# A nanobody interface with a Paenibacillus S-layer homology protein

The starting design is a nanobody (VHH) modelled against a largely helical surface of an S-layer homology domain-containing protein from Paenibacillus. All structures and effects on binding described here come from computational prediction, not from experiment.

Target sequence: MKGVSSSEFHPEENLTGAQGIELIVRTMQLSLAAIDFNQAPTADGFFTNVKNDAWYAESFVIAHYNGLDLPADIDPNKPLTREQFAHYLVQALEKTGQYPLIKMYINIQDEKDITVDYQGTIQRALLYKIVALDAEGNFHPQQVVNRAEAAAILFAAHEFVETHKDNGEAGAPEEPATSAPATA

Starting nanobody: EVQLVESGGGLVQAGGFLRLSCELRGSDLSLYSMAWFRQAPGKEREFVAGMLTSGKKLEFVKGRFTISRDNAKSTVYLQMSSLKPEDTAIYFCARRDLGGSTALGFGFDYWGRGTQVTVSS

Numbering is sequential along each chain rather than by an antibody scheme, and residues belong to the nanobody unless assigned to the target.

The interface centres on target F155, which is surrounded by S33 and A35 of CDR1, framework F47, L58 of CDR2, and R96 and F108 of CDR3. Nearby, F60 rests on target L23, A151 and L154. Salt bridges join R96 to target E159, K43 to target E12, and E46 to target R147.

## CDR3 and its neighbouring loops

The first candidate carries L104M, at a CDR3 leucine with no stable target contact. Predicted binding is essentially unchanged, and the mutation is not kept. The methionine also finds no lasting partner, while the nanobody shifts and E46 loses its salt bridge to target R147.

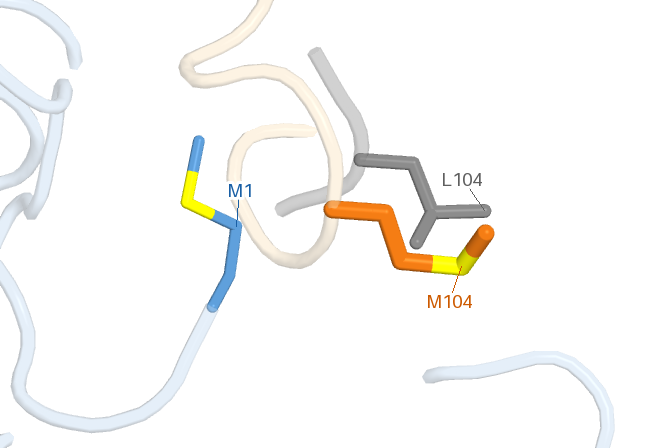
L104M near target M1, with the old side chain in gray, the new one in orange and the target's residues in blue. These views use one predicted model apiece and draw its polar contacts as dashes; some don't hold up in repeat predictions, and the text doesn't count them.

S54D, L98F and T102R are tried together. S54 in CDR2 grazes target E162; in CDR3, L98 has no regular partner and T102 brushes target A132 and A152. The set is predicted to diminish binding and is dropped. The nanobody cannot be placed reliably, so contacts offer no explanation.

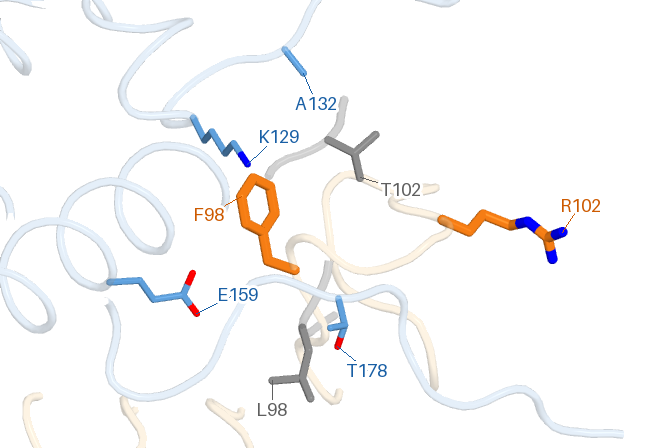
T102R and L98F with target K129, A132, E159 and T178.

The next candidate combines L52Y, at a CDR2 leucine lying against target H158, with D97I and D109Y, at CDR3 aspartates lacking steady contacts. It is predicted to diminish binding sharply, and its placement is uncertain. The tyrosine may crowd the target helix, or losing the aspartates may alter the shape of CDR3.

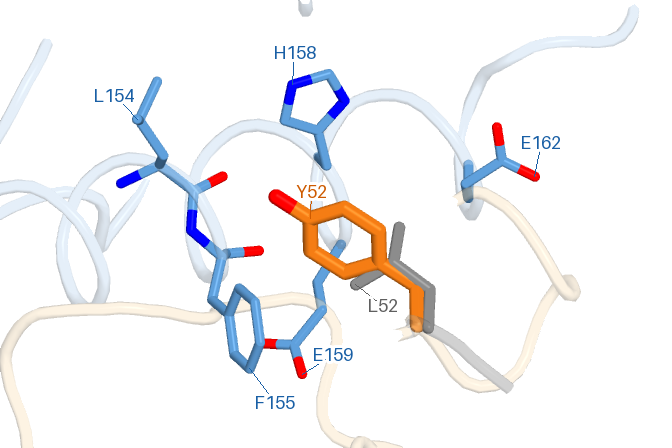
L52Y beside target F155, H158, E159 and E162.

S33G and F108Y alter two neighbours of target F155, while T102D changes the threonine near target A132 and A152. A large loss of binding is predicted, with no dependable pose. Disturbed packing around target F155 is one possible cause, though the added negative charge could also matter.

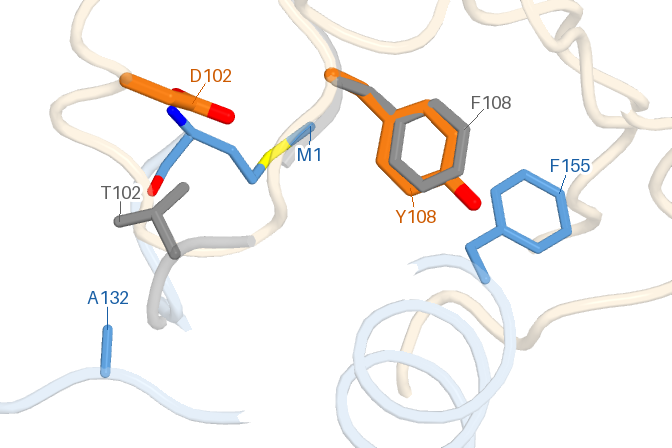
T102D and F108Y with target M1, A132 and F155.

Still on the starting design, T102R alone replaces that lightly contacting threonine. It is predicted to boost binding, giving a new best design so far. The pose moves, but the arginine only skims target A132, so its contacts do not explain the gain. The earlier loss with T102R therefore probably involves its companions, S54D or L98F.

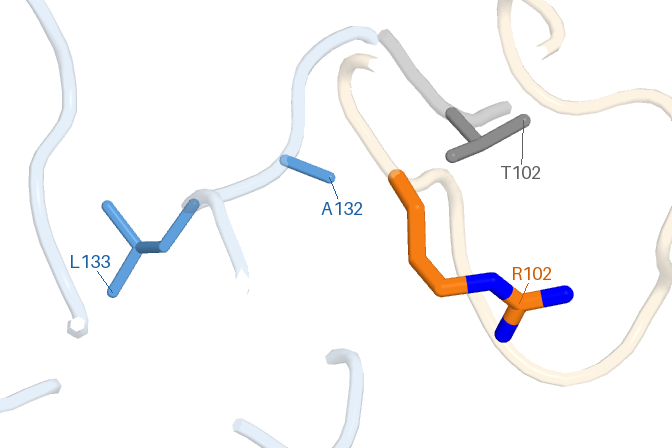
T102R beside target A132 and L133.

## CDR2 and CDR3 along the target helix

L52V, S54K and R96H change residues facing the same helix. L52 now covers target F155, H158, E159 and E162, and S54 hydrogen-bonds to target E162. R96 contacts target F155 and A156, pairs with target E159 and hydrogen-bonds to the backbone of target K129. Together the mutations are predicted to diminish binding.

In a shifted pose, V52 retains only target F155 and E159, K54 meets target E169, and H96 keeps only target F155. Histidine is shorter than arginine and mostly neutral, so the missing salt bridge plausibly contributes, alongside the lost hydrogen bonds and packing.

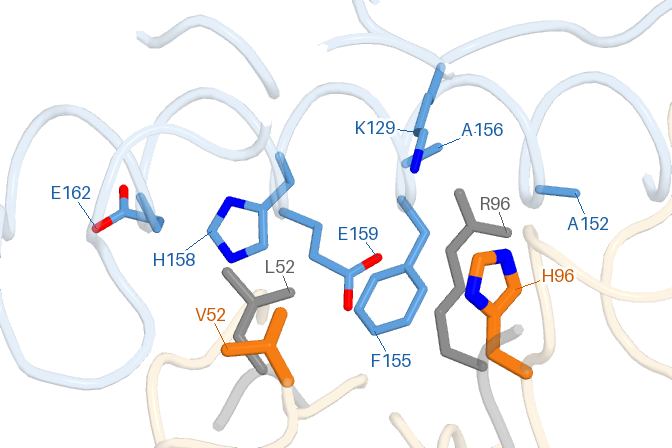
L52V and R96H with target K129, F155, H158, E159 and E162.

Another candidate replaces the same arginine through R96P and adds G50F and K56Y in CDR2, where G50 lightly meets target F155 and K56 leans on target E162. Predicted binding falls steeply, and no reliable arrangement emerges. Proline cannot supply arginine's polar bonds, and a ring at position 50 may not fit.

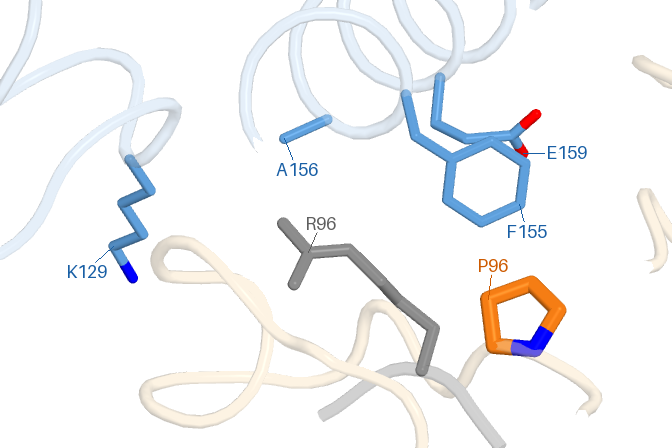
R96P with target K129, F155, A156 and E159.

L58F, L104F and F106L exchange leucines and phenylalanines. Beforehand, L58 contacts target T27, L154, F155 and H158, L104 has no steady partner, and F106 lies on target A148, E149 and A152. The combination is predicted to boost binding, and all three mutations are carried forward with T102R.

The nanobody repositions, with F58 against target T27, F155 and H158, F104 against target L133, and L106 against target I130, V131 and A152. L98 also reaches target K129, although F60 leaves target L23 and E44 loses a hydrogen bond to target N146. New, largely nonpolar contact along target K129 to L133 may underlie the gain, but no single mutation can be credited.

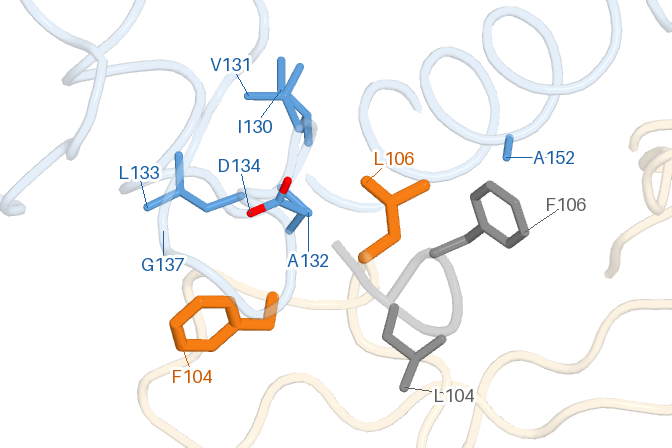
F106L and L104F with target I130, V131, L133 and A152.

## Around target F155 and E159

G50Y puts a tyrosine in place of the glycine that just reaches target F155. This mutation alone is predicted to diminish binding greatly, leaving the pose unresolved. Glycine has no side chain, and the space beside the target ring is probably too tight for a large one.

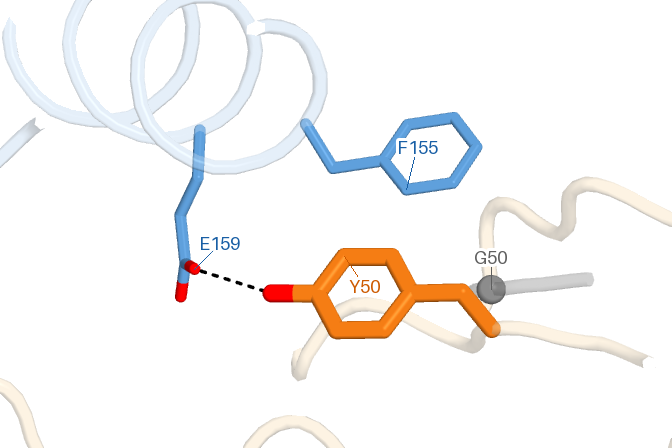
G50Y beside target F155 and E159.

In the best design so far, S33 hydrogen-bonds to target E159, and S33K replaces it with lysine. The prediction is a severe drop in binding, without a trustworthy pose. Although the charge complements glutamate, lysine is likely too long for a site where serine already reaches its partner.

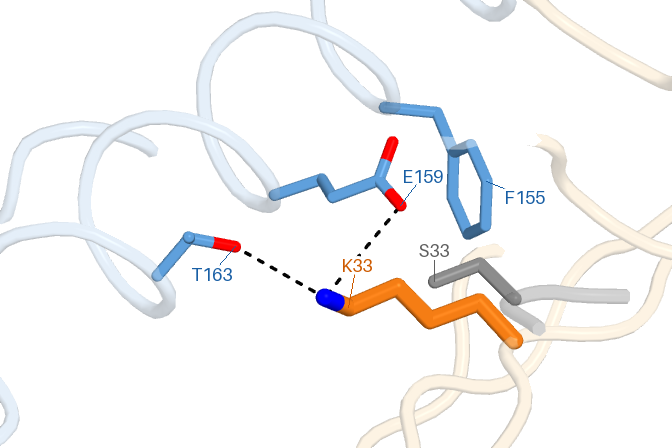
S33K with target F155, E159 and T163.

S54A, R96K and F104Y follow. S54 is in slight contact with target E162, R96 engages target K129, F155, A156 and E159, and F104 rests on target L133. The candidate is predicted to diminish binding.

K96 preserves the salt bridge to target E159 but lacks the hydrogen bond to the target K129 backbone. Y104 stays on target L133, A54 has no stable contact, and K56 leaves target H158. Charge alone may be insufficient at position 96, where arginine's branched end can link helix and loop, although the other mutations could contribute.

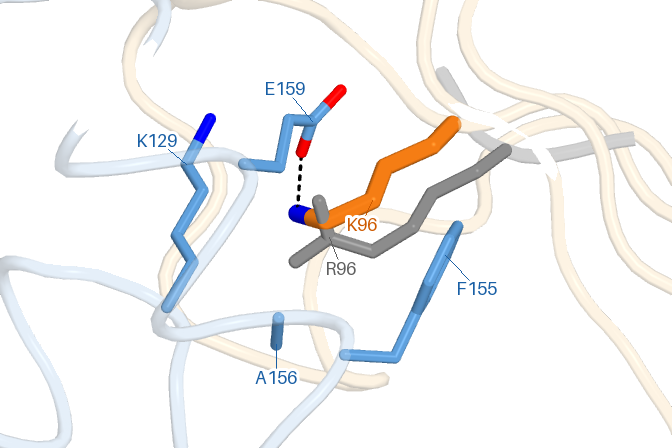
R96K with target K129, F155, A156 and E159.

G50N and F108Y change residues in light and close contact, respectively, with target F155, while G99Y changes a CDR3 glycine with no steady partner. Modelled binding is greatly diminished, and the complex is poorly defined. Crowding at position 50 would fit the G50Y result, but the three effects are not separated.

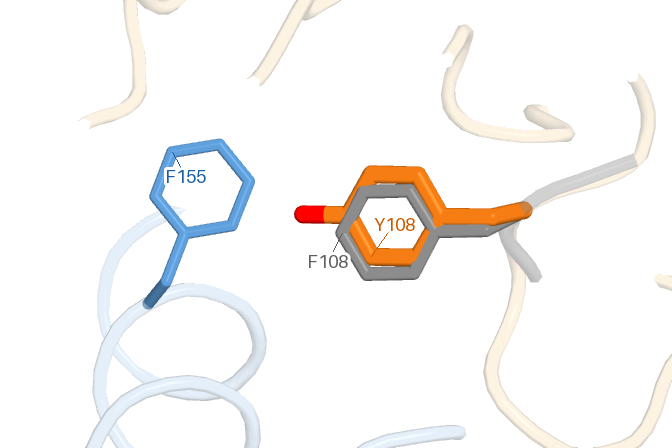
F108Y beside target F155.

The next set is S33F, R102Q and F108L. S33 bonds to target E159, R102 now has no persistent contact, and F108 sits against target F155. These mutations are predicted to diminish binding strongly, and no credible placement results. A bulky ring unable to reproduce serine's hydrogen bond is a plausible cause, as is removal of the previously helpful arginine.

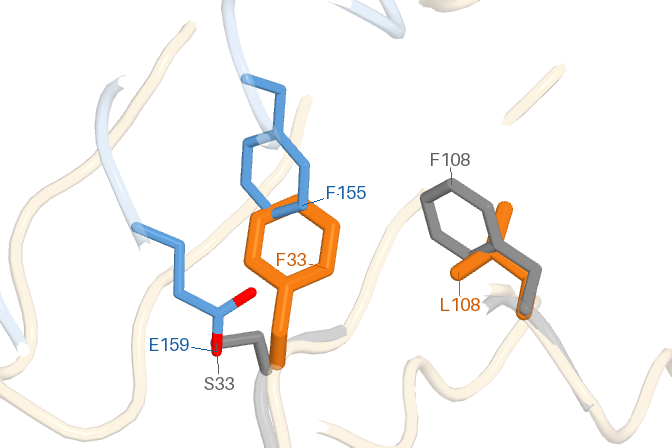
S33F and F108L with target F155 and E159.

## The target loop and the adjoining helix

S101V, G105R and L106W all lie in CDR3. S101 grazes target K129, G105 skirts target A132 and L133, and L106 fits against target I130, V131 and A152. Binding is predicted to stay about level, so the set is not adopted.

As the pose shifts, V101 has no stable partner, R105 brushes target A132, L133 and D134, and W106 only skims target A132 and A152. R96 gains packing with target E159, but L98 releases target K129 and K56 releases target H158. The contacts do not clearly explain the even result.

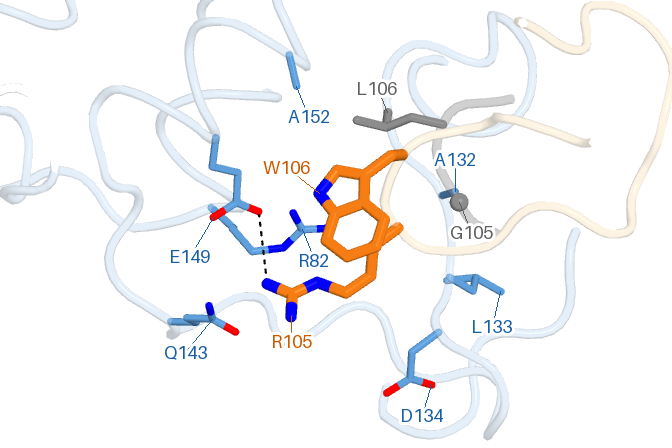
L106W and G105R with target A132, L133, D134 and A152.

S33N, F58Q and F104Y alter, in turn, the serine bonded to target E159, the ring on target T27, F155 and H158, and the ring on target L133. Predicted binding diminishes substantially, and the orientation is uncertain. Polar glutamine may suit the aromatic patch less well than leucine or phenylalanine, and asparagine may fit poorly at position 33.

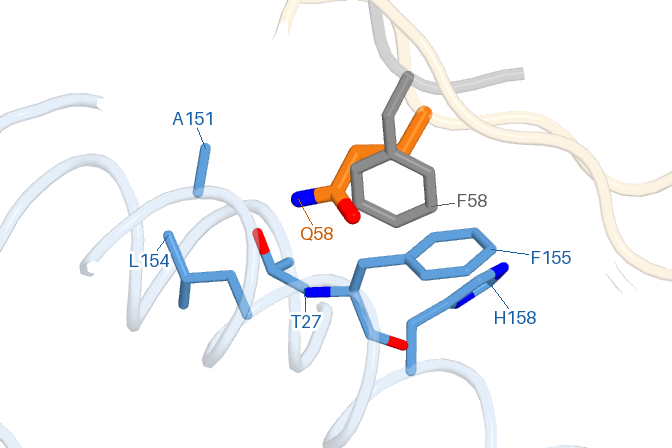
F58Q with target T27, L154, F155 and H158.

G99Y, A103N and F108I come next. G99 lacks a steady contact, A103 lies against target L133 with a hydrogen bond between their backbones, and F108 touches target F155. The candidate is predicted to boost binding and becomes the best design so far.

Y99 lies against target T163 and H164 and hydrogen-bonds to the histidine, N103 meets target K129, and I108 has no stable contact. Elsewhere, S33 gains packing with target E159, A35 meets target F155, and K56 hydrogen-bonds to target H158, while L106 loses target I130 and A152. Extending the interface along the helix may outweigh the losses, although the tyrosine's contribution is not isolated.

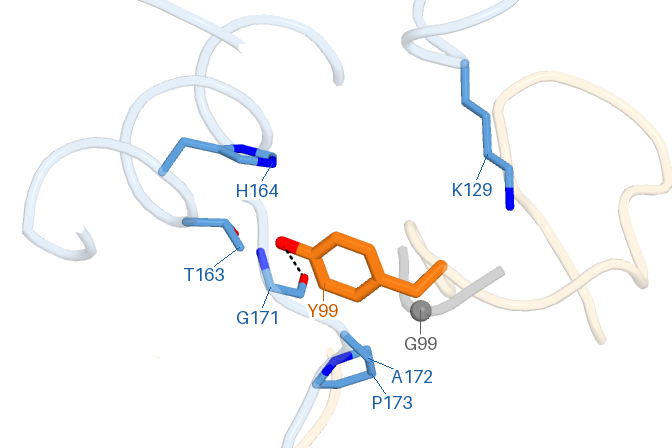
G99Y with target K129, T163, H164 and G171.

On this background, Y32M changes a CDR1 residue without a regular partner, L52H the leucine spanning target F155, H158, E159 and E162, and L106D the leucine on target V131. The mutations are predicted to diminish binding by a wide margin.

H52 hydrogen-bonds to target H158 and the backbone of target F155 and E159, but the pose shifts and S54, K56 and D97 lose their hydrogen bonds to the target. M32 remains unengaged, and D106 only grazes target K129 and A132. The new bonds apparently cannot offset those lost and the cost of putting a charge at a nonpolar contact.

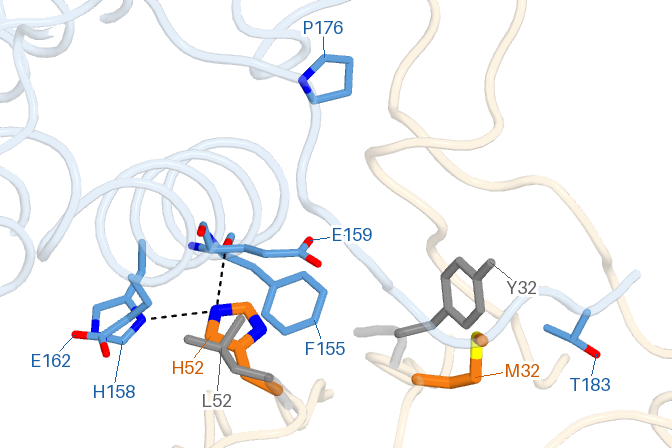
L52H and Y32M with target F155, H158, E159 and E162.

K56L, F58S and G107D replace the lysine bonded to target H158, the ring against target F155 and H158, and a glycine lightly touching target K129. A large decline in binding is predicted, and the nanobody has no well-defined position. Removing both a hydrogen bond and nonpolar cover around target H158 is a likely contributor.

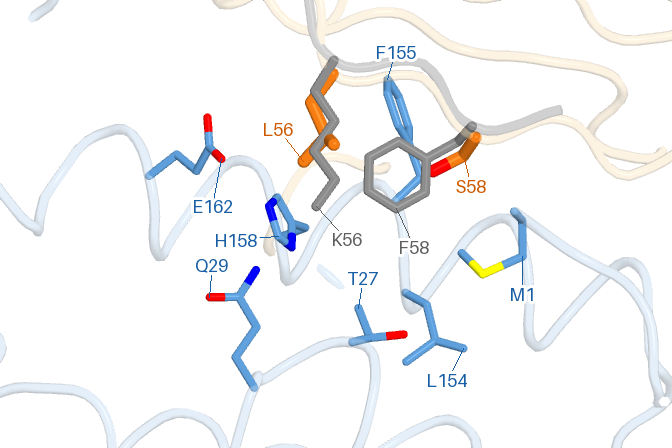
K56L and F58S with target T27, L154, F155, H158 and E162.

## The resulting interface

The best design overall carries L58F, G99Y, T102R, A103N, L104F, F106L and F108I. It is predicted to bind far better than the starting design, and its interface is modelled with confidence.

Final nanobody: EVQLVESGGGLVQAGGFLRLSCELRGSDLSLYSMAWFRQAPGKEREFVAGMLTSGKKFEFVKGRFTISRDNAKSTVYLQMSSLKPEDTAIYFCARRDLYGSRNFGLGIDYWGRGTQVTVSS

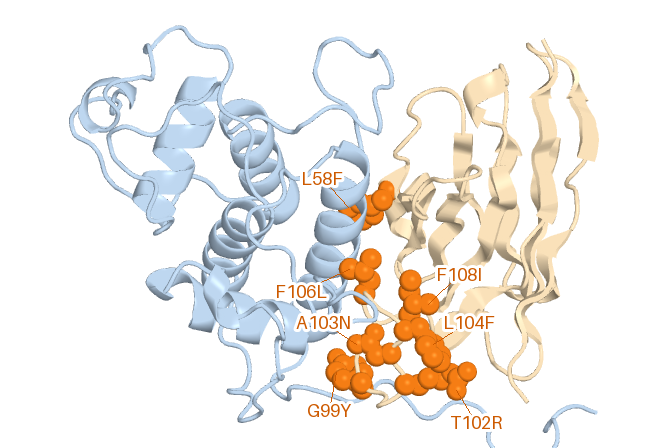
The whole final complex, with the target in pale blue, the nanobody in pale orange and side chains that differ from the start as orange spheres.

The predictions favor a nonpolar enclosure for target F155, built from A35, F47, L52 and F58, with F60 covering the adjacent surface around target F9, P11 and A151. Polar contacts border this core: S33 and R96 engage target E159, S54 bonds to target E162, K56 bonds to target H158, and, farther out, K43 pairs with target E12. Arginine appears best suited to position 96 because it also reaches the backbone of target K129, a residue further held by the nanobody backbone at positions 97, 98 and 100.

At the edges, the predictions favor tyrosine at 99 against target T163 and H164, and leucine at 106 against target V131, though both arrive with other mutations. Arginine at 102 helps on its own without a clear structural reason, and position 108 need not stay aromatic.

The clearest changes to avoid are tyrosine at 50 and lysine at 33, each predicted to diminish binding greatly by itself. Every other candidate altering either position also fares poorly, as do sets that replace L52 or R96, make position 58 polar or put an acid at 106. Overall, the predictions favor keeping glycine at 50 and serine at 33 close against the helix, with hydrophobic side chains around them and added bulk reserved for the rim.